Tuning a nanobody against an LppP/LprE lipoprotein

The target is the LppP/LprE lipoprotein of Corynebacterium humireducens.

Target sequence: MRRLLPALALPLLLVACADAEHCGVDTEAAAIHDNIHRVPPPTLEGEGWEYYGHSDYDPCADLSYAVVFVTGSTHAQKQNQIMLFHRGEYLGVGLLAPQVYRHWEGDGQEVHVRLIDYEAMEADGAPNAAAANYEVDLTFRWNGERVEPVGRIPNLGHAE

Starting nanobody, numbered sequentially along the chain: QVQLVESGGGLVQAGGSLRLSCAASGYTSSIYYMGWFRQAPGKEREGVAAMILRNGTTLYADSVKGRFTISRDKGKNTVYLQMDSLKPEDTATYYCAAGVARGIGYFRFQWGQGTQVTVSS

Folding the sequences together gives this model.
Amino acid sequence: MRRLLPALALPLLLVACADAEHCGVDTEAAAIHDNIHRVPPPTLEGEGWEYYGHSDYDPCADLSYAVVFVTGSTHAQKQNQIMLFHRGEYLGVGLLAPQVYRHWEGDGQEVHVRLIDYEAMEADGAPNAAAANYEVDLTFRWNGERVEPVGRIPNLGHAE
Amino acid sequence: QVQLVESGGGLVQAGGSLRLSCAASGYTSSIYYMGWFRQAPGKEREGVAAMILRNGTTLYADSVKGRFTISRDKGKNTVYLQMDSLKPEDTATYYCAAGVARGIGYFRFQWGQGTQVTVSS
């Protein structure tokens, strides 16, 4: 018993480090880094996604998010994507098409976002400098079975 | 400019099949994704299926998973929507749409004129 206690605890603790019973926000979670390659690419060929720590990922949450951004210093401005997770499982992106999300906030069940509605800008003939006047709200909600978008989906974003 | 032409709509009995086509023409190298949306009278337009052309990634609405299949013609920017096991609730105008990459990371959006699908009981 005494020799099994140390060995049993050590191997179990090491193996169990991926156990979903460890709750809490973890912005360094392997689940984010392991799944970023599954995010559909940015619109410009040769561009990729990069993670800068914007997340409320929690393996115990029904819904949590991580935001990834296109890397680039000049004109790849603010194009980004929302990765969604259910209890540690990567579900996919919030909207298939990349967006310019300006705000993101989660509560463990819903992810509230605000994004630029370029469809409305085009309809108004608005210049890019007016983009801040075209922010719209959208919510991604875990409904017990899947992610459900609540609100109008702008930019032909196609939700799963 | 990109132009989209849908075809293949019609009247079909419940349980039947239809295949929609959407052919893109013009400056098609700038198209990031193509997809299908539908709108029934008095309802909001909803996404049905979409494909990222560069890598073939697909998405489906849950209401059509296992019944509808989006595919593409390799030689052209043409996408198809194979619709099997059709139900009366699939009755709608079906629109092809394209997300056209513009500049360094945002879209313009192009719609087709729509094609009617009617599923009789």

Every structure and outcome here is a model's prediction, and none has been checked by experiment.

What happens with Tyr32→His/Tyr33→Phe in the nanobody's CDR1 loop? Tyr32 rests against the target's Pro41, Thr43 and Pro98 and hydrogen-bonds to the Pro41 backbone. Tyr33 lies against target Ala97 and Leu156 and hydrogen-bonds to the Leu156 backbone. The mutant is strongly disfavored by the calculation, which cannot place it reliably on the target. Losing both tyrosine hydroxyls may matter, but neither substitution can be singled out.

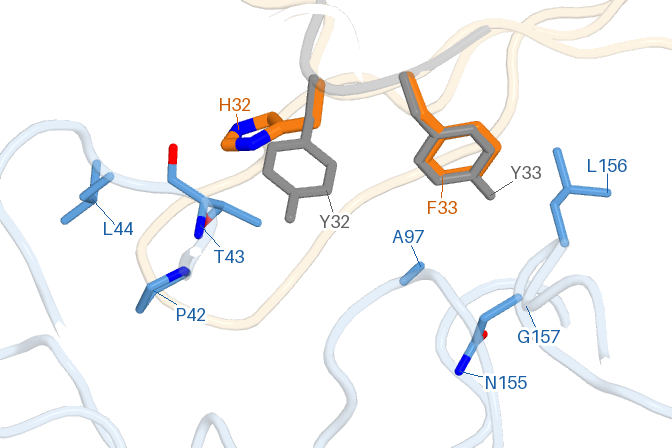
Tyr32→His/Tyr33→Phe is overlaid on the starting pose near target Thr43, Ala97 and Leu156, with old side chains in gray, new ones in orange and target residues in blue. Throughout, dashed lines are the polar contacts of just the one model drawn; some don't hold up in repeat predictions, and the text doesn't count them.

How does Ala101→His fare in CDR3? The alanine only grazes target Thr43. The mutant performs about the same in silico, so the starting design stays the running best. Histidine makes fuller contact with Thr43, which suggests spare room here but little reward for filling it.

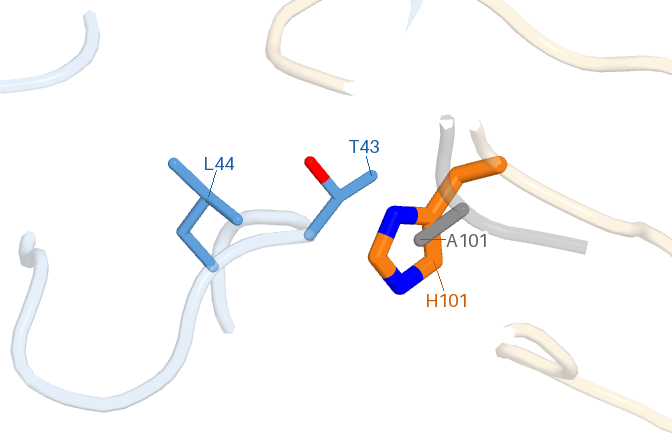
Ala101→His is shown with target Thr43 and Leu44.

What about Tyr32→Glu alone? This replaces the ring that lies among target Pro41, Thr43 and Pro98. The mutant underperforms badly in silico and has no dependable pose. A charged carboxylate is probably a poor substitute for an aromatic face against prolines.

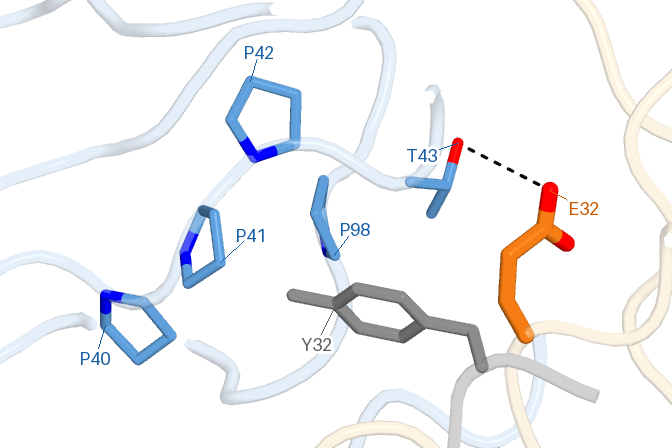
Tyr32→Glu is shown with target Pro41, Thr43 and Pro98.

Does Ile52→Val/Ala98→Met make a difference? Ile52, in CDR2, touches target Pro40 and Leu96, while Ala98, at the base of CDR3, just brushes target Leu156. The calculation is essentially indifferent, and the pair is not kept. The shorter valine holds Leu96 but loses Pro40, and methionine still only skims Leu156. Both changes seem tolerated, though they could be offsetting each other.

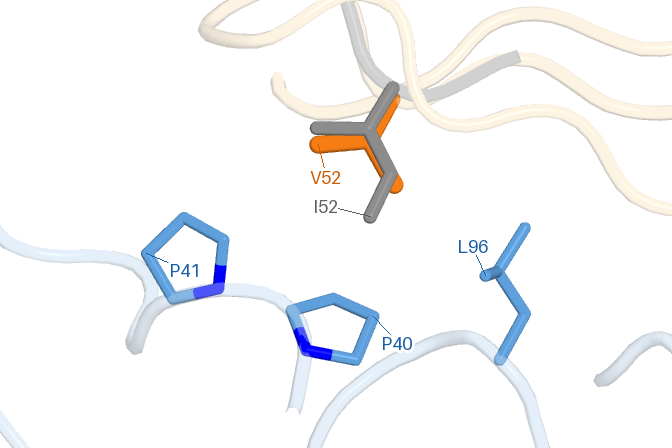
Ile52→Val is shown with target Pro40, Pro41 and Leu96.

What does Tyr33→Met do? The tyrosine covers target Ala97 and Leu156 and hydrogen-bonds to the latter's backbone. This mutant is strongly favored by the calculation and becomes the running best. Methionine keeps both nonpolar contacts without the hydrogen bond, and the nanobody shifts. Its framework Arg45 gains a salt bridge to target Glu119, its Ala50 meets Leu156, and its Phe107 reaches Gln79. Meanwhile, its contacts with target Pro40 and Glu160 disappear, as does the bond from Tyr32 to Pro41. A slimmer, flexible side chain plausibly lets the whole binding face settle into a better position.

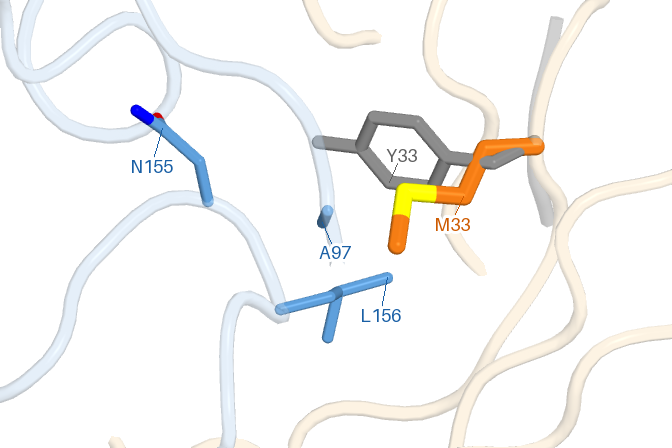
Tyr33→Met is shown in the mutant's pose with target Ala97, Asn155 and Leu156.

With Met33 in place, what comes of Tyr32→His/Phe109→Ser? Tyr32 now leans on target Thr43, and Phe109 in CDR3 nestles among target Tyr118, Glu119, Asn155 and Leu156. The mutant falls far short of the running best in silico, and its placement is uncertain. Serine is likely too small and polar to stand in for that ring, though the histidine may contribute too.

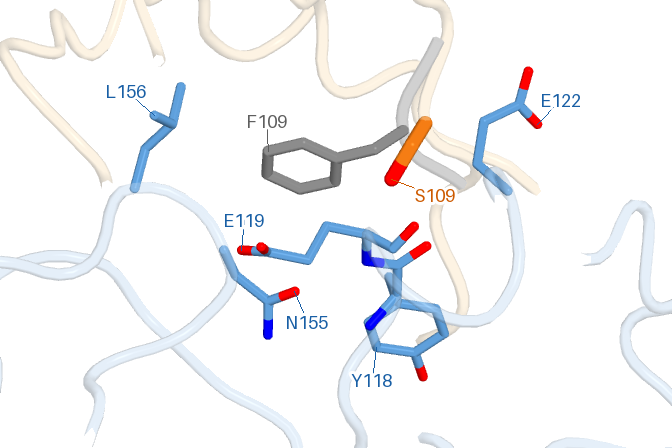
Phe109→Ser is overlaid on the earlier pose with target Tyr118, Glu119, Asn155 and Leu156.

How does the nonpolar exchange Phe109→Leu compare? It removes the same ring from between target Tyr118 and Leu156. The calculation heavily disfavors it and again finds no trustworthy arrangement. Hydrophobicity alone appears insufficient, so the site may need the breadth and flatness of phenylalanine.

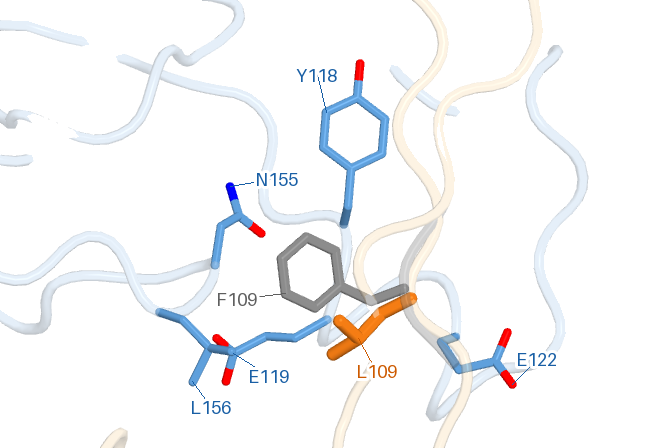
Phe109→Leu is overlaid on the earlier pose with target Tyr118, Glu119, Asn155 and Leu156.

And Phe109→Asp? The phenylalanine's target neighbors include the acidic Glu119 as well as Tyr118, Asn155 and Leu156. The mutant underperforms by a wide margin in silico. Aspartate loses Tyr118 and sets its negative charge beside Glu119. The pose moves, bringing new contacts with target His158 and Pro40 but breaking the salt bridge from nanobody Arg45. Repulsion probably compounds the loss of the ring.

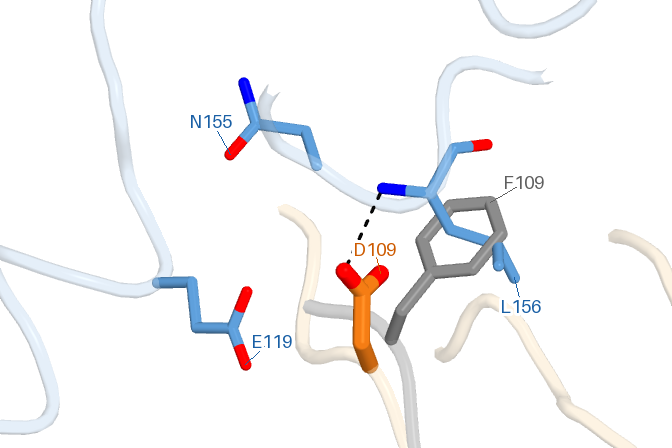
Phe109→Asp is shown in the mutant's pose with target Glu119, Asn155 and Leu156.

What follows from Gly35→Leu, at the end of CDR1? The glycine makes only glancing contact with target Leu156. The substitution is strongly disfavored by the calculation. The nanobody adopts a different pose, in which the leucine has no consistent contact with the target. Having no side chain here may be what lets Leu156 approach, or what leaves room for the nanobody's own neighboring residues.

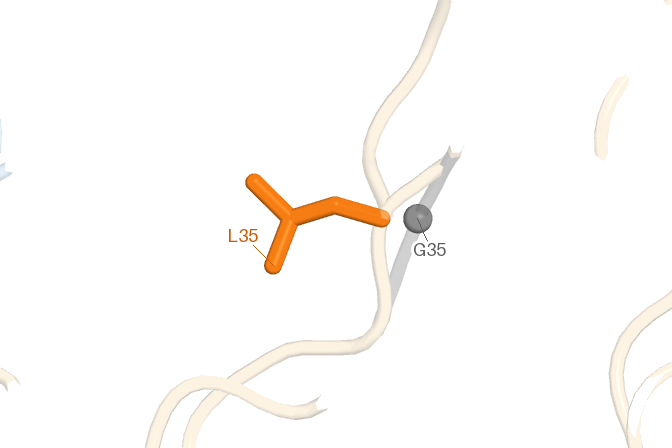
Gly35→Leu is shown in the mutant's pose, with no target residue near enough to be drawn.

Where does Met33→Gln/Tyr106→Phe land? Met33 sits against target Ala97 and Leu156, and Tyr106 in CDR3 against target Asn128. The mutant comes out roughly level in silico and is not carried forward. Glutamine trades nonpolar contact for hydrogen bonds to the backbone of Asn155 and Leu156, while phenylalanine stays on Asn128. Glutamine resembles methionine in length and flexibility, so shape may matter more than polarity at position 33.

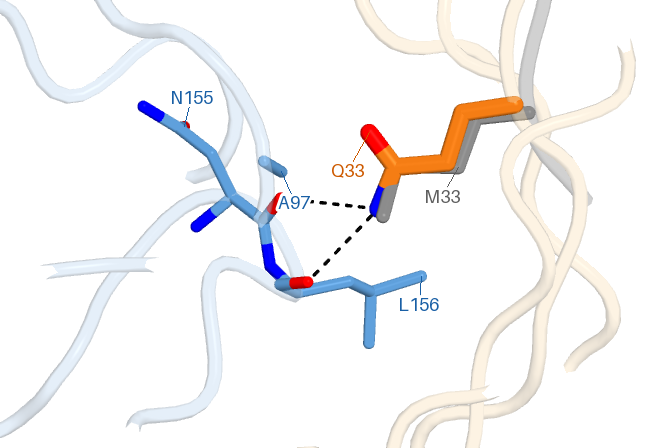
Met33→Gln is shown with target Ala97, Asn155 and Leu156.

What is the effect of Tyr32→Ala/Ala97→Leu? Tyr32 contacts target Thr43, and the nanobody's own Ala97, at the start of CDR3, lightly touches target Leu156. The calculation disfavors the pair by a large margin. Ala32 scarcely reaches Thr43 and Leu44. Leu97 does press against Leu156, but nanobody Phe109 loses that contact, and Phe107 loses target Val100 and Tyr118. The leucine may displace a more useful partner, although the missing tyrosine could equally be responsible.

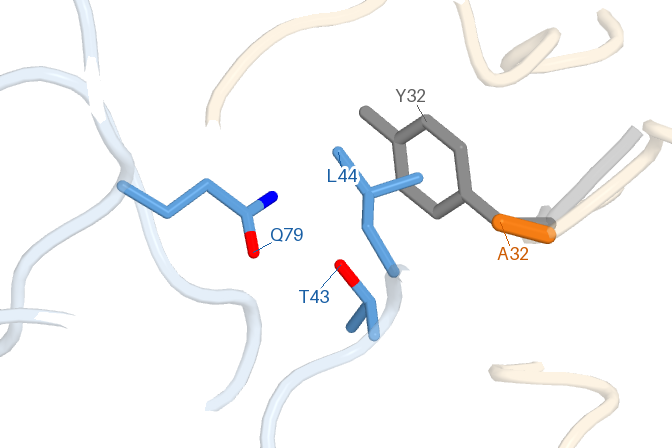
Tyr32→Ala is shown with target Thr43, Leu44 and Gln79.

How does CDR3 respond to Arg102→Asn/Tyr106→Glu? Arg102 has no lasting contact with the target, and Tyr106 lies against target Asn128. The mutant outperforms the running best in silico and takes its place. Asn102 also stays clear of the target, and Glu106 keeps the Asn128 contact. Over in CDR2, Arg54 gains contacts with target Thr43 and Leu44 and a salt bridge to Glu45. The substituted residues' own contacts do not explain the gain, and neither can be credited alone.

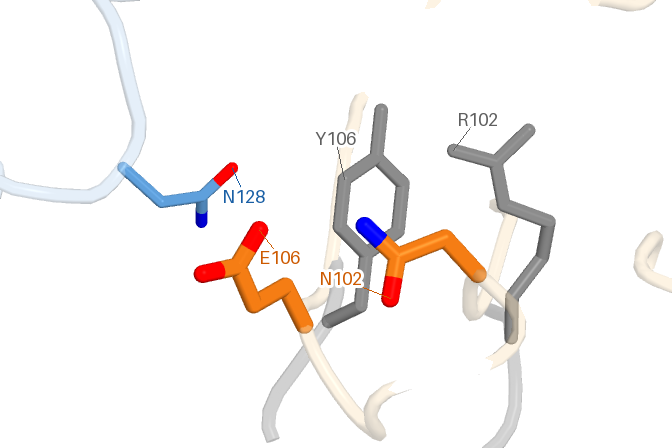
Arg102→Asn/Tyr106→Glu is shown with target Asn128.

On that background, what does Gly99→Arg do? This CDR3 glycine makes no regular contact with the target. The mutant is favored by the calculation and becomes the running best. Arginine lies along target Asn155 and hydrogen-bonds to the backbone of both Pro98 and Asn155. Nanobody Tyr32 gains a hydrogen bond to Gln79, while Ile52 and Arg54 give up some contacts. Arginine's long reach and hydrogen-bond donors suit backbone carbonyls, so it probably helps by bridging two stretches of the target.

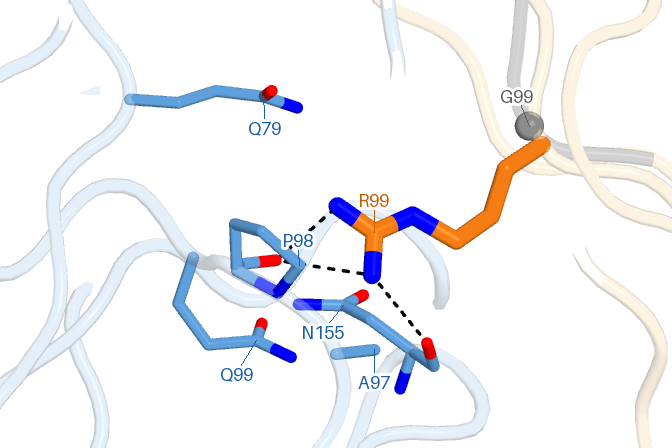
Gly99→Arg is shown with target Gln79, Pro98 and Asn155.

What happens with Phe107→Tyr/Phe109→Ile? Phe107 in CDR3 is surrounded by target Leu44, His75, Gln77, Gln79 and Tyr118, and its backbone hydrogen-bonds to Asn128. Phe109 spans target Tyr118, Glu119, Asn155 and Leu156. In silico, the mutant underperforms severely. Tyr107 picks up Val100 but loses Leu44, Gln77 and the Asn128 bond, and Ile109 no longer reaches Asn155 or Leu156. The earlier leucine result makes position 109 a likely cause, without clearing the tyrosine.

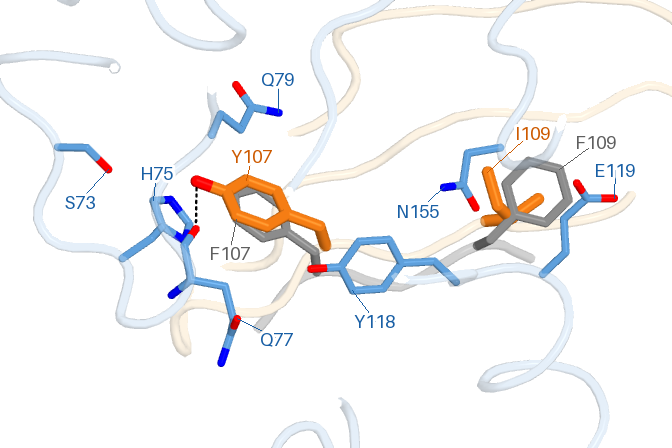
Phe107→Tyr/Phe109→Ile is shown with target His75, Gln79, Tyr118, Glu119 and Asn155.

What about Phe107→Arg by itself? The ring being replaced touches target Leu44 and Tyr118 along with the polar His75, Gln77 and Gln79. The calculation rates the mutant about even, so Phe107 stays. Arginine retains His75, Gln79, Tyr118 and the backbone bond to Asn128, and adds a hydrogen bond to the Gln77 backbone. Elsewhere, nanobody Arg54 gains contacts while Tyr32 and Arg99 lose their bonds to Gln79 and Pro98, respectively. This partly polar site seems able to accept a flat guanidinium group in place of a ring.

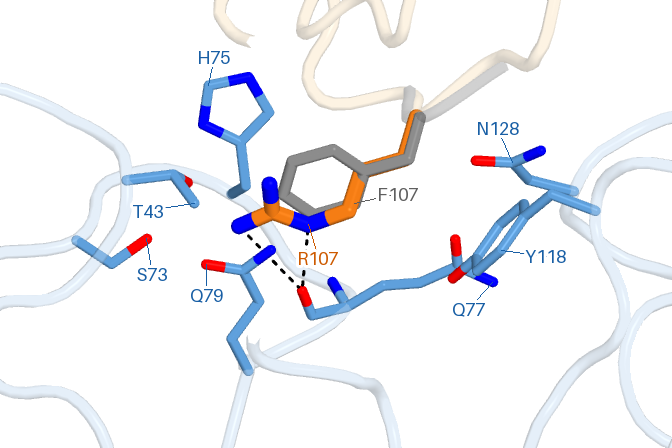
Phe107→Arg is shown with target His75, Gln77, Gln79, Tyr118 and Asn128.

How does Phe109→Tyr fare? It adds just a hydroxyl to the ring seated among target Tyr118, Glu119, Asn155 and Leu156. The mutant is sharply disfavored by the calculation. Tyrosine hydrogen-bonds to Glu119 but loses its other neighbors, and nanobody Arg45 loses its salt bridge to that glutamate. The hydroxyl may pull the ring out of its seat and compete with Arg45. Like the other variants here, it suggests a site closely matched to phenylalanine.

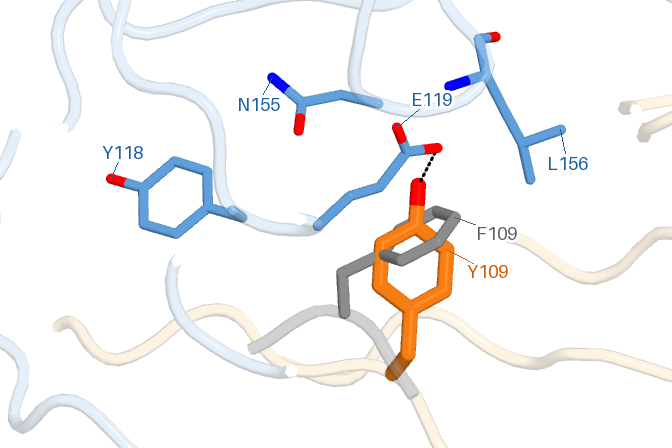
Phe109→Tyr is shown with target Tyr118, Glu119, Asn155 and Leu156.

What does Arg54→Met do in CDR2? The arginine hydrogen-bonds to the backbone of target Pro42 and lies against Glu45. The mutant greatly underperforms in silico, with no reliable binding geometry. Methionine offers length but neither a hydrogen-bond donor nor a positive charge, which this acidic target loop probably calls for.

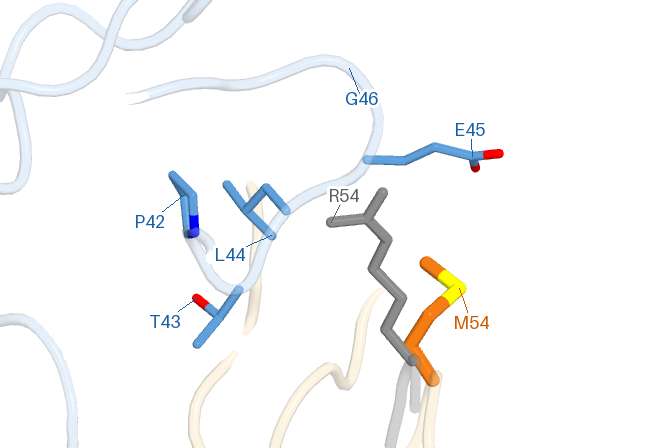
Arg54→Met is overlaid on the earlier pose with target Pro42, Thr43 and Glu45.

How does Tyr32→Glu behave in the present running best? The tyrosine now rests on target Thr43 and Leu44 and hydrogen-bonds to Gln79. The substitution is disfavored by the calculation, though less severely than in the starting design. Glutamate hydrogen-bonds to Thr43 but gives up Leu44 and Gln79. Nanobody Ala101 and Phe107 also lose Leu44, and Arg99 loses its bond to Asn155. The ring may help organize these neighbors, a role that contacts gained elsewhere do not appear to replace.

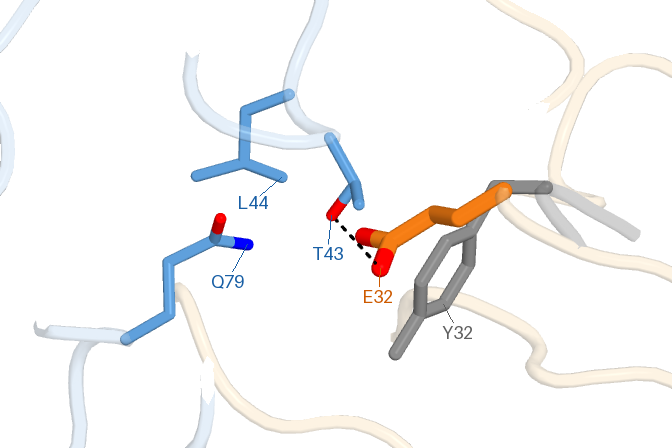
Tyr32→Glu is shown with target Thr43, Leu44 and Gln79.

The best design overall carries Tyr33→Met/Gly99→Arg/Arg102→Asn/Tyr106→Glu. It far outperforms the starting nanobody in silico, and its interface is predicted with confidence.

Final sequence: QVQLVESGGGLVQAGGSLRLSCAASGYTSSIYMMGWFRQAPGKEREGVAAMILRNGTTLYADSVKGRFTISRDKGKNTVYLQMDSLKPEDTATYYCAARVANGIGEFRFQWGQGTQVTVSS

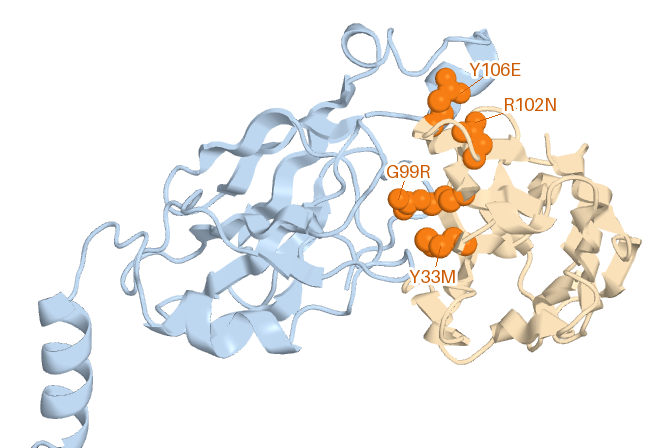
The final complex is shown with the target in pale blue, the nanobody in pale orange and the side chains that differ from the start as orange spheres.

For this target, the predictions favor a nanobody with phenylalanine at 109, seated among target Tyr118, Glu119, Asn155 and Leu156. They favor a slim, flexible residue at 33, methionine or possibly glutamine, beside that same leucine. Tyrosine at 32 suits target Thr43, Leu44 and Gln79, and arginines at 54 and 99 supply hydrogen bonds to the target backbone at Pro42, Pro98 and Asn155. Position 107 needs to fill the site around target His75, Gln79 and Tyr118, which phenylalanine and arginine do about equally well. Asn102 and Glu106 are favored as a pair, for unclear reasons. Nanobody Arg45 and Arg108 form modelled salt bridges with target Glu119 and Glu122, though neither was varied.

The predictions argue against every replacement tried for Phe109, even tyrosine, and against an acid at 32, bulk at 35 or methionine at 54. A new contact is no guarantee of progress on this surface, especially when it comes at the expense of one already in place.